# Side-chain choices in a minibinder for a bacterial RES domain-containing protein

The starting design was a 65-residue minibinder with three helices, set against a bacterial RES domain-containing protein. All structures were modelled, and every binding outcome is a prediction from those models, not a measurement.

Target sequence: MLLWRLSGKQHAQALDGGYGLHFDGRWNTVGHAVTYCATSPALCVLEKLVHIEDPALLPELVMVCYEVPDGVPVQDVRLTDLPADWRRNEAWSQERGDAWHEGRSTLLLRVPSAIVPIGGSPDLNVLINQGHAAAANVRIIDQEPFSLDPRLF

Starting binder sequence: MSFREALRRWRRLFRNRNSISKARLRRQAREVLRAAKDFEKSSDDEPTDEEKKEVVRIELFLFGI

Backbone model:
Amino acid sequence: MLLWRLSGKQHAQALDGGYGLHFDGRWNTVGHAVTYCATSPALCVLEKLVHIEDPALLPELVMVCYEVPDGVPVQDVRLTDLPADWRRNEAWSQERGDAWHEGRSTLLLRVPSAIVPIGGSPDLNVLINQGHAAAANVRIIDQEPFSLDPRLF
Amino acid sequence: MSFREALRRWRRLFRNRNSISKARLRRQAREVLRAAKDFEKSSDDEPTDEEKKEVVRIELFLFGI
């Protein structure tokens, strides 16, 4: 399967889960090697747009494409599995993601986007557990220079 | 604010991040990036390798990239 991540040029080659090692995310507390991907480049763009207060501060960007072998272990979190307030309850989602990461049960965790929370949508966030043994089988297959269209701001 | 002053303030706020708002932490991150750009334009000095790494990590924090 293919996954995408919108990355700063400095991090484009890295598959070390550096964000989760240094910072809390919606699905991790700090110290967890997790790479946040999406099922489409368009969702990658949307996920970043909500965090850009000043586009003049953006570094050079790259759209990275990952290839993950078919048959890797995957776990799904569906909208029906979530508490009603889950988008406002990061403590809950962080606990859920940390349990998945620490347990090393699957390579991938597919989760709803808090931005496009639509049941049955093909648009999902996909987390890679960089501490899982199968992480060695994830490959970067493409890196394209990318710029956000100024009309998005 | 100078680049090094902005970095020192960022380090202090980040250490105490559990007791301050995310918005405040994000504002200081932006101040570091602005100051870094000004420092590169107008300074005879360069950032140290560690300072450059910190700026990249602040970009990662702020934008998730």
């Amino acid at each position: 399967m293919l996954l995408w991540r919108l990355s700063g040029k400095q991090h484009a080659q890295a598959l070390d889960g550096g964000y989760g090692l240094h910072f809390d995310g919606r699905w991790n507390t700090v110290g967890h090697a997790v790479t946040y991907c999406a099922t489409s480049p368009a969702l990658c763009v949307l996920e970043k747009l909500v965090h850009i207060e000043d586009p003049a501060l953006l570094p050079e960007l790259v759209m990275v494409c990952y290839e993950v072998p078919d048959g890797v272990p995957v776990q799904d979190v569906r909208l029906t599995d979530l508490p009603a307030d889950w988008r406002r309850n990061e403590a809950w989602s962080q606990e859920r993601g940390d349990a998945w990461h620490e347990g090393r049960s699957t390579l991938l965790l597919r989760v709803p986007s808090a931005i496009v929370p639509i049941g049955g949508s093909p648009d999902l966030n996909v987390l890679i557990n960089q501490g899982h043994a199968a992480a060695a089988n994830v490959r970067i297959i493409d890196q394209e220079p990318f710029s956000l269209d100024p009309r998005l701001f | 604010m100078s680049f090094r002053e902005a970095l020192r303030r960022w380090r202090r706020l980040f250490r105490n991040r559990n007791s301050i708002s995310k918005a405040r932490l994000r504002r200081q991150a932006r101040e570091v990036l602005r100051a870094a750009k000004d420092f590169e334009k107008s300074s005879d000095d360069e950032p140290t390798d560690e300072e450059k790494k910190e700026v990249v990590r602040i970009e990662l924090f702020l934008f998730g990239i």

On binder helix 2, Arg26 and Arg30 formed salt bridges with target Glu53, Arg34 paired with target Asp54, and Leu33 rested on target Leu57. Helix 3 lay across target His11, Tyr19, His22 and Phe23, the last also touched by Phe14 of binder helix 1. In the binder's C-terminal loop, Phe63 sat among target Ile52, Leu57, Leu58 and Pro59.

Each mutant was built on and compared with the parent sequence, the best design up to that point.

## 1. Binder positions 59, 62 and 65

Replacing Glu59 with Tyr, Leu62 with Arg and Ile65 with Trp gave a mutant that ranked far worse. Glu59 had touched target Pro59, and Ile65 a patch including target Lys48, while Leu62 only grazed the surface. The larger side chains may have crowded the interface, but the mutant could not be placed reliably enough to tell.

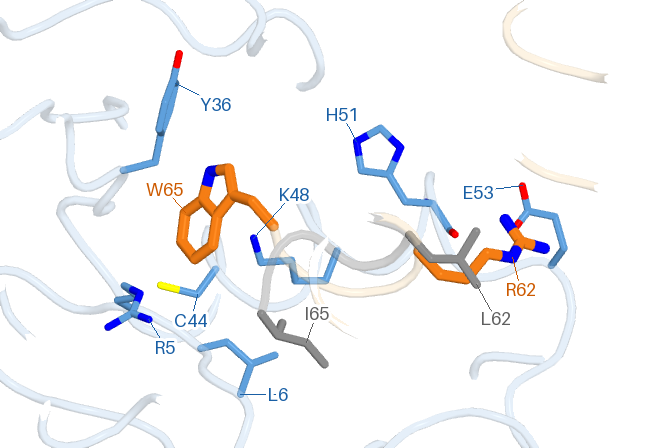
Ile65 to Trp and Leu62 to Arg, overlaid on the parent's pose near target Tyr36, Lys48, His51 and Glu53, with old side chains gray, new ones orange and target residues blue. Each close-up shows one of several predicted models, with close polar atoms joined by dashes; the text goes by what most predictions agree on, which may be fewer bonds.

## 2. Binder position 37

Lys37 to Phe, in helix 2, was predicted to bind more weakly. The lysine had hydrogen-bonded to the backbone of target Ala56. The ring found no lasting partner, perhaps leaving a bulky hydrophobic group exposed.

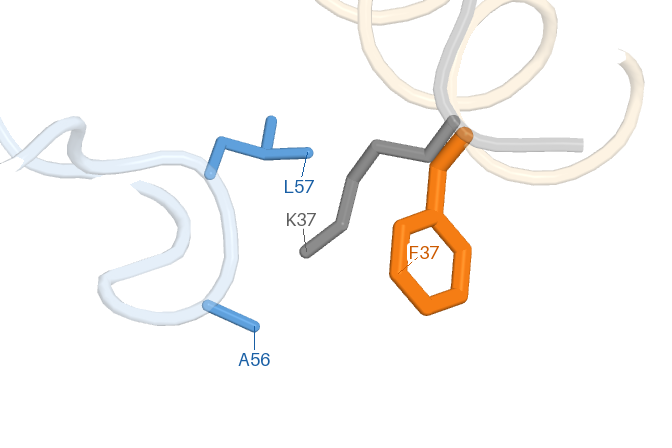
Lys37 to Phe beside target Ala56 and Leu57.

## 3. Binder positions 26, 30 and 63

With Arg26 to Asn, Arg30 to Lys and Phe63 to Trp, the modelled interface deteriorated. The short Asn26 lost the bonds to target His51 and Glu53, while Lys30 kept its salt bridge but not its packing. Trp63 touched target His51 in place of Ile52. Any of these shifts could have contributed.

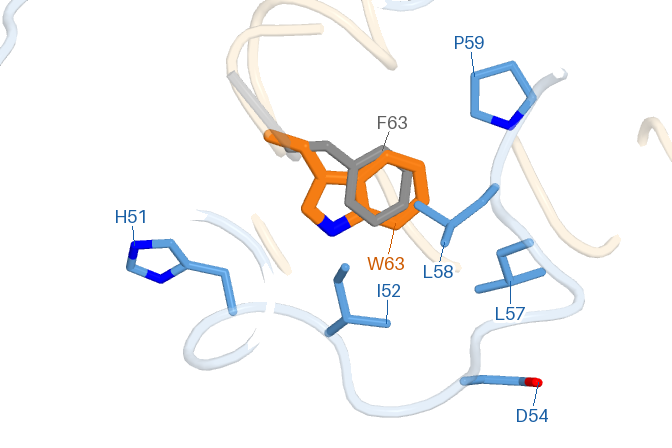
Phe63 to Trp among target His51, Ile52, Leu57, Leu58 and Pro59.

## 4. Binder position 65

Ile65 to Phe made the design more likely to bind, by the model, and was carried forward. This terminal residue left target Ser7, Gly8, Lys48, Pro59 and Leu61 to lie against Glu47, and binder Val56 eased away from target His11. A flat ring may suit that surface, though the contacts alone did not explain the gain.

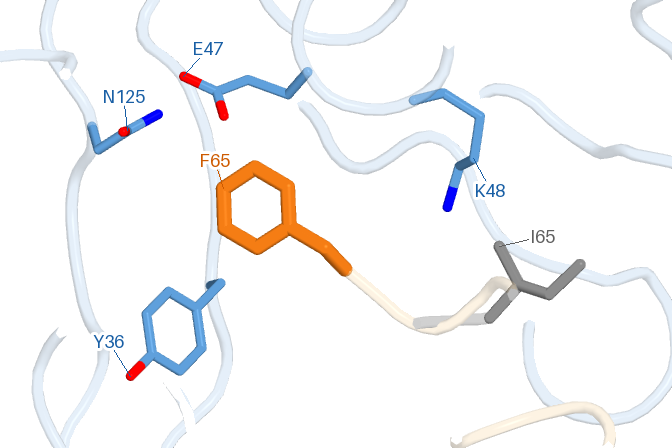
Ile65 to Phe near target Tyr36, Glu47 and Lys48, with the old binder overlaid on the new pose.

## 5. Binder positions 14, 56 and 64

The mutant combining Phe14 to Trp, Val56 to Tyr and Gly64 to Pro ranked better and became the parent sequence. Trp14 stayed on target Phe23, and Tyr56 reached target Gln10 and made a backbone hydrogen bond to His11. Pro64 settled against target Tyr19 and His51, with a backbone hydrogen bond to Lys48. Proline restricts the backbone and may have steadied the loop, but no replacement was tested alone. In this design, binder Phe65 lay on target Tyr19 and Tyr36.

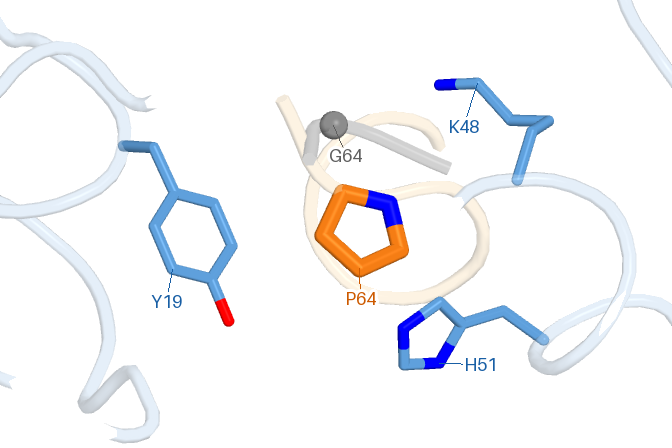
Gly64 to Pro with target Tyr19, Lys48 and His51.

## 6. Binder positions 30, 63, 64 and 65

Arg30 to His, Phe63 to Tyr, Pro64 to Tyr and Phe65 to Arg together were predicted to bind much more weakly. No dependable arrangement emerged. Removing the arginine paired with target Glu53 while making three nonpolar loop contacts more polar probably disturbed too much at once.

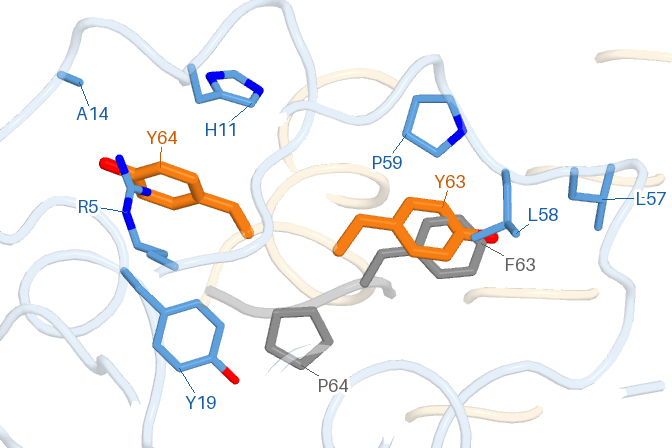
Phe63 to Tyr and Pro64 to Tyr near target Tyr19, Leu57, Leu58 and Pro59.

## 7. Binder position 42

Ser42 to Ala left the ranking essentially unchanged and was not kept. Neither side chain at this helix 2 position engaged the target consistently.

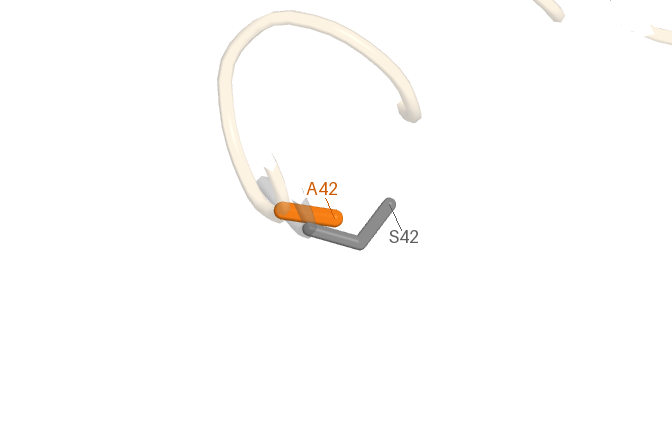
Ser42 to Ala, with no target residue near enough to draw.

## 8. Binder positions 34, 60 and 65

After Arg34 to Glu, Leu60 to Val and Phe65 to Gly, the design was far less likely to bind, by the model. Its placement was uncertain, so any explanation is tentative. Glu34 could have repelled target Asp54, Val60 offered less bulk to target His11, Tyr19 and Phe23, and Gly65 had no side chain to cover target Tyr36.

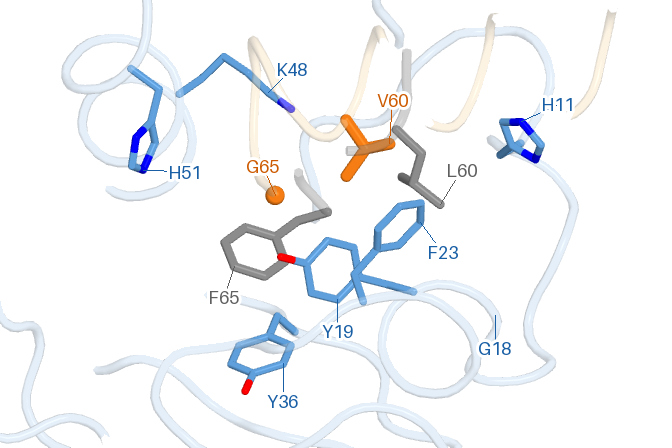
Phe65 to Gly and Leu60 to Val near target His11, Tyr19, Phe23 and Tyr36.

## 9. Binder positions 33, 60, 61 and 62

Leu33 to Gln, Leu60 to Ile, Phe61 to Tyr and Leu62 to Ile ranked far worse as a group. The contacts did not account for this: Gln33 still met target Leu57, Ile60 kept the same neighbours, and Tyr61 remained on target Phe23. New polar contacts even appeared elsewhere. Added polarity at packing sites or β-branching in helix 3 may have been costly.

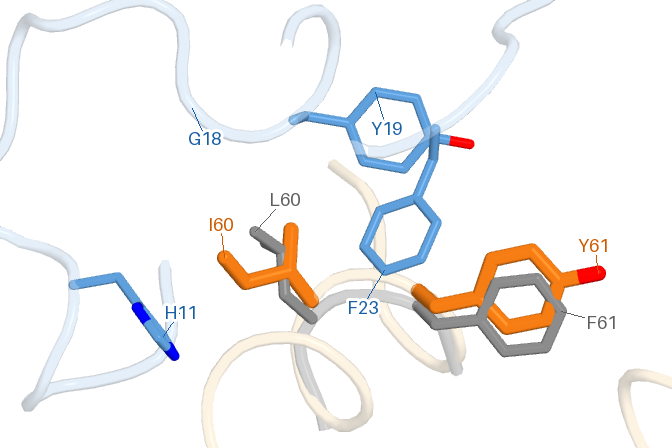
Leu60 to Ile and Phe61 to Tyr with target His11, Tyr19 and Phe23.

## 10. Binder position 63

Predicted binding weakened with Phe63 to Tyr. The ring retained target Ile52, Leu57, Leu58 and Pro59 as neighbours, and the backbone hydrogen bond to target Lys48 survived. Since only a hydroxyl was added, the likely penalty was putting a polar group into a hydrophobic pocket.

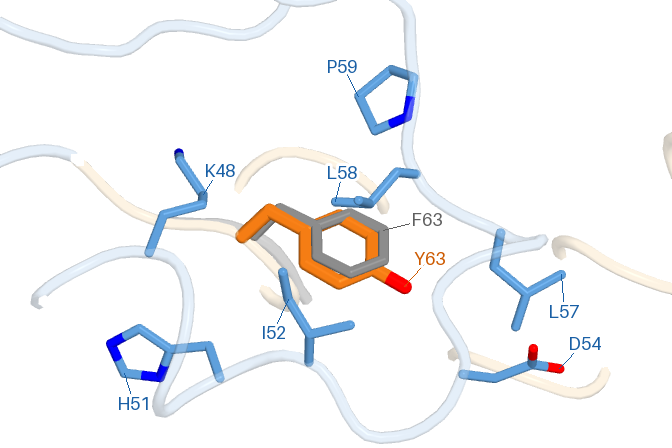
Phe63 to Tyr among target Lys48, Ile52, Leu57, Leu58 and Pro59.

## 11. Binder positions 30, 57 and 59

With Arg30 to Gln, Arg57 to Met and Glu59 to Met, the modelled interface deteriorated sharply. Gln30 traded the salt bridge to target Glu53 for a hydrogen bond, and both methionines preserved the earlier packing. Binder Tyr56 and Phe63 lost their backbone hydrogen bonds to the target, suggesting a change in how the binder sat.

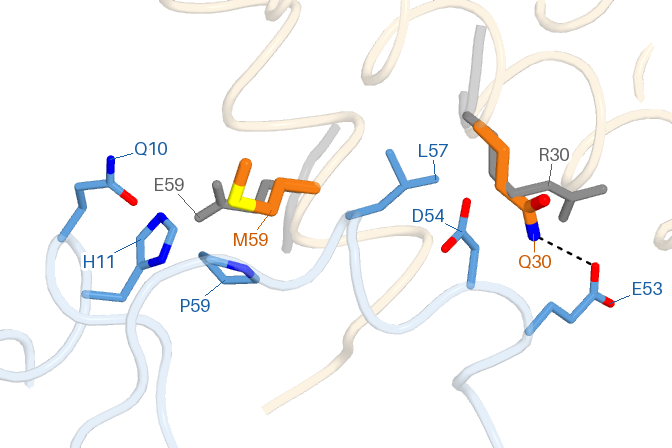
Arg30 to Gln and Glu59 to Met near target Glu53, Leu57 and Pro59.

## 12. Binder positions 30, 56, 59 and 64

The mutant carrying Arg30 to Gln, Tyr56 to Gln, Glu59 to Gln and Pro64 to Gly ranked much worse. Gln56 and Gln59 had no stable partners, Gly64 merely brushed the target, and binder Leu60 left target Tyr19. Binder Arg26 also lost its polar bonds. Fresh contacts elsewhere apparently could not offset the looser hold of helix 3 and the loop.

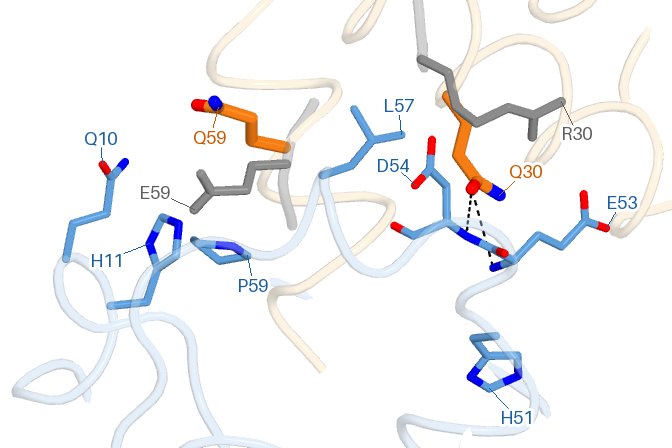
Arg30 to Gln and Glu59 to Gln near target Glu53, Asp54, Leu57 and Pro59.

## 13. Binder position 37

Lys37 to Leu was about as likely to bind as the parent sequence, by the model, and was not adopted. Leucine gave up the hydrogen bond to target Ala56 and only skimmed Leu57. That bond therefore seemed dispensable, pointing to the ring itself as the trouble in mutant 2.

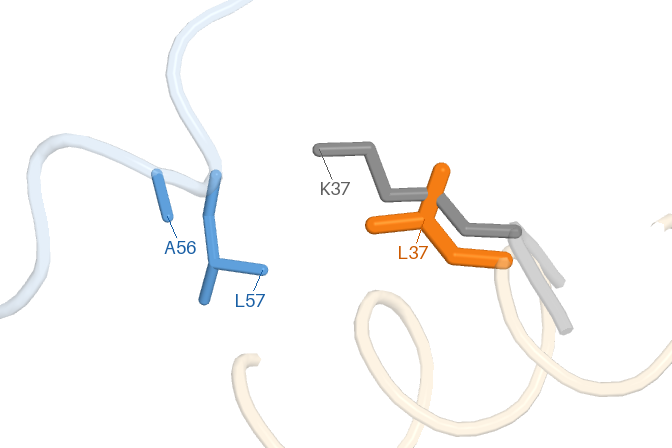
Lys37 to Leu beside target Ala56 and Leu57.

## 14. Binder positions 34, 56 and 65

Arg34 to Leu, Tyr56 to Met and Phe65 to Tyr greatly weakened predicted binding. Met56 and Tyr65 both added contacts, including a hydrogen bond from Tyr65 to the backbone of target Arg26. However, Leu34 could not pair with target Asp54, and binder Arg26 lost its hydrogen bond to target His51. The losses along helix 2 may have outweighed the additions.

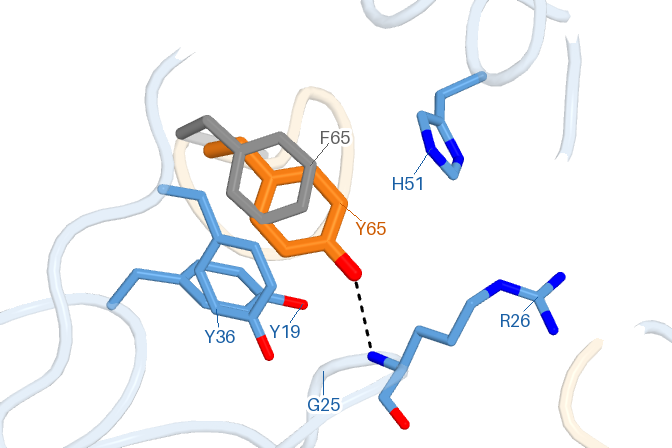
Phe65 to Tyr with target Tyr19, Gly25, Arg26 and Tyr36.

## 15. Binder positions 57, 59 and 65

Together, Arg57 to Phe, Glu59 to Gln and Phe65 to Leu ranked worse. Phe57 and Gln59 kept the previous partners, but Leu65 held target Tyr36 without reaching Tyr19, and binder Tyr56 lost its backbone hydrogen bond. The smaller terminal side chain was a plausible cause, though not an isolated one.

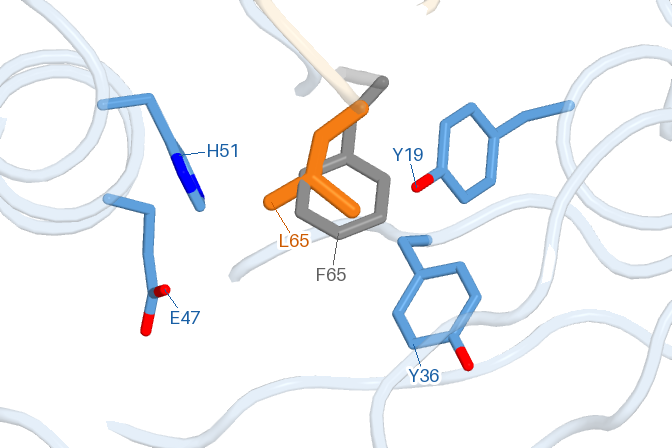
Phe65 to Leu near target Tyr19 and Tyr36.

## 16. Binder positions 30, 37, 57 and 60

Arg30 to Gln, Lys37 to Ile, Arg57 to Phe and Leu60 to Glu gave a mutant predicted to bind more tightly, and all four were kept. Gln30 hydrogen-bonded to target Glu53, while Ile37 made only glancing contact. Phe57 lay on target His22 and Phe23, and Glu60 preserved leucine's packing, presumably through its methylene groups. Binder Pro64 lost its hydrogen bond to target Lys48. Aromatic packing by Phe57 may have helped, but the contacts gave no clear reason for the gain, and both Gln30 and Phe57 had appeared in poorer combinations.

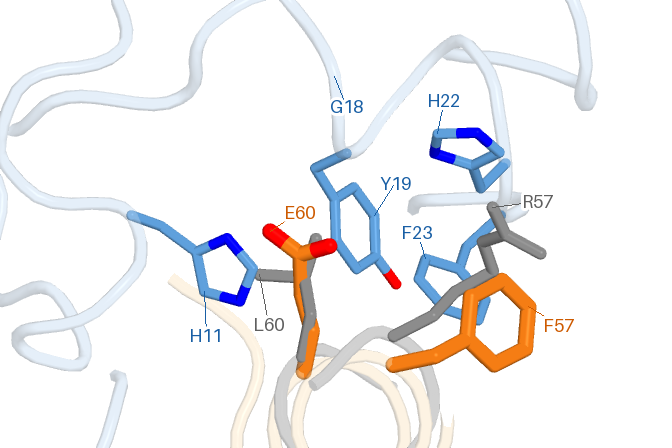
Leu60 to Glu and Arg57 to Phe with target His11, Tyr19, His22 and Phe23.

## The resulting design

Mutant 16 was the best overall and ranked far better than the start, having inherited the replacements of mutants 4 and 5.

Final binder sequence: MSFREALRRWRRLWRNRNSISKARLRRQAQEVLRAAIDFEKSSDDEPTDEEKKEVYFIEEFLFPF

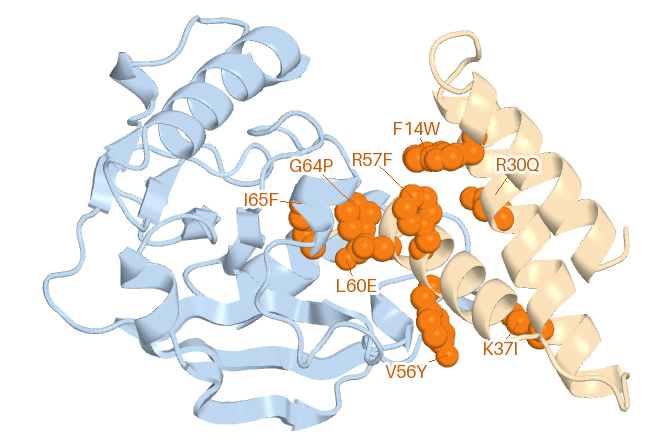
The whole final complex, with the target pale blue, the binder pale orange and side chains that differ from the start as orange spheres.

## What this target wants from a binder

The predictions favor a nonpolar C-terminal loop: Phe63 in the pocket of target Ile52, Leu57, Leu58 and Pro59, and Phe65 against target Tyr19 and Tyr36. Single replacements support both choices. Rigid Pro64 and aromatic Trp14, Tyr56 and Phe57 were favored only within combinations, with Trp14 and Phe57 joining Phe61 around target Phe23. Binder position 60 accepted Leu or Glu, whereas β-branched residues appeared only in much poorer mutants.

On helix 2, the favored pattern keeps Arg26 and Arg34 opposite target Glu53 and Asp54, Leu33 on target Leu57, and a hydrogen-bond donor, Arg or Gln, at position 30.

The clearest things to avoid in the binder are a hydroxyl on the ring at 63 and Phe at 37. Removing Arg26, Arg34 or Glu59 also deserves caution, since every combination that did so ranked worse.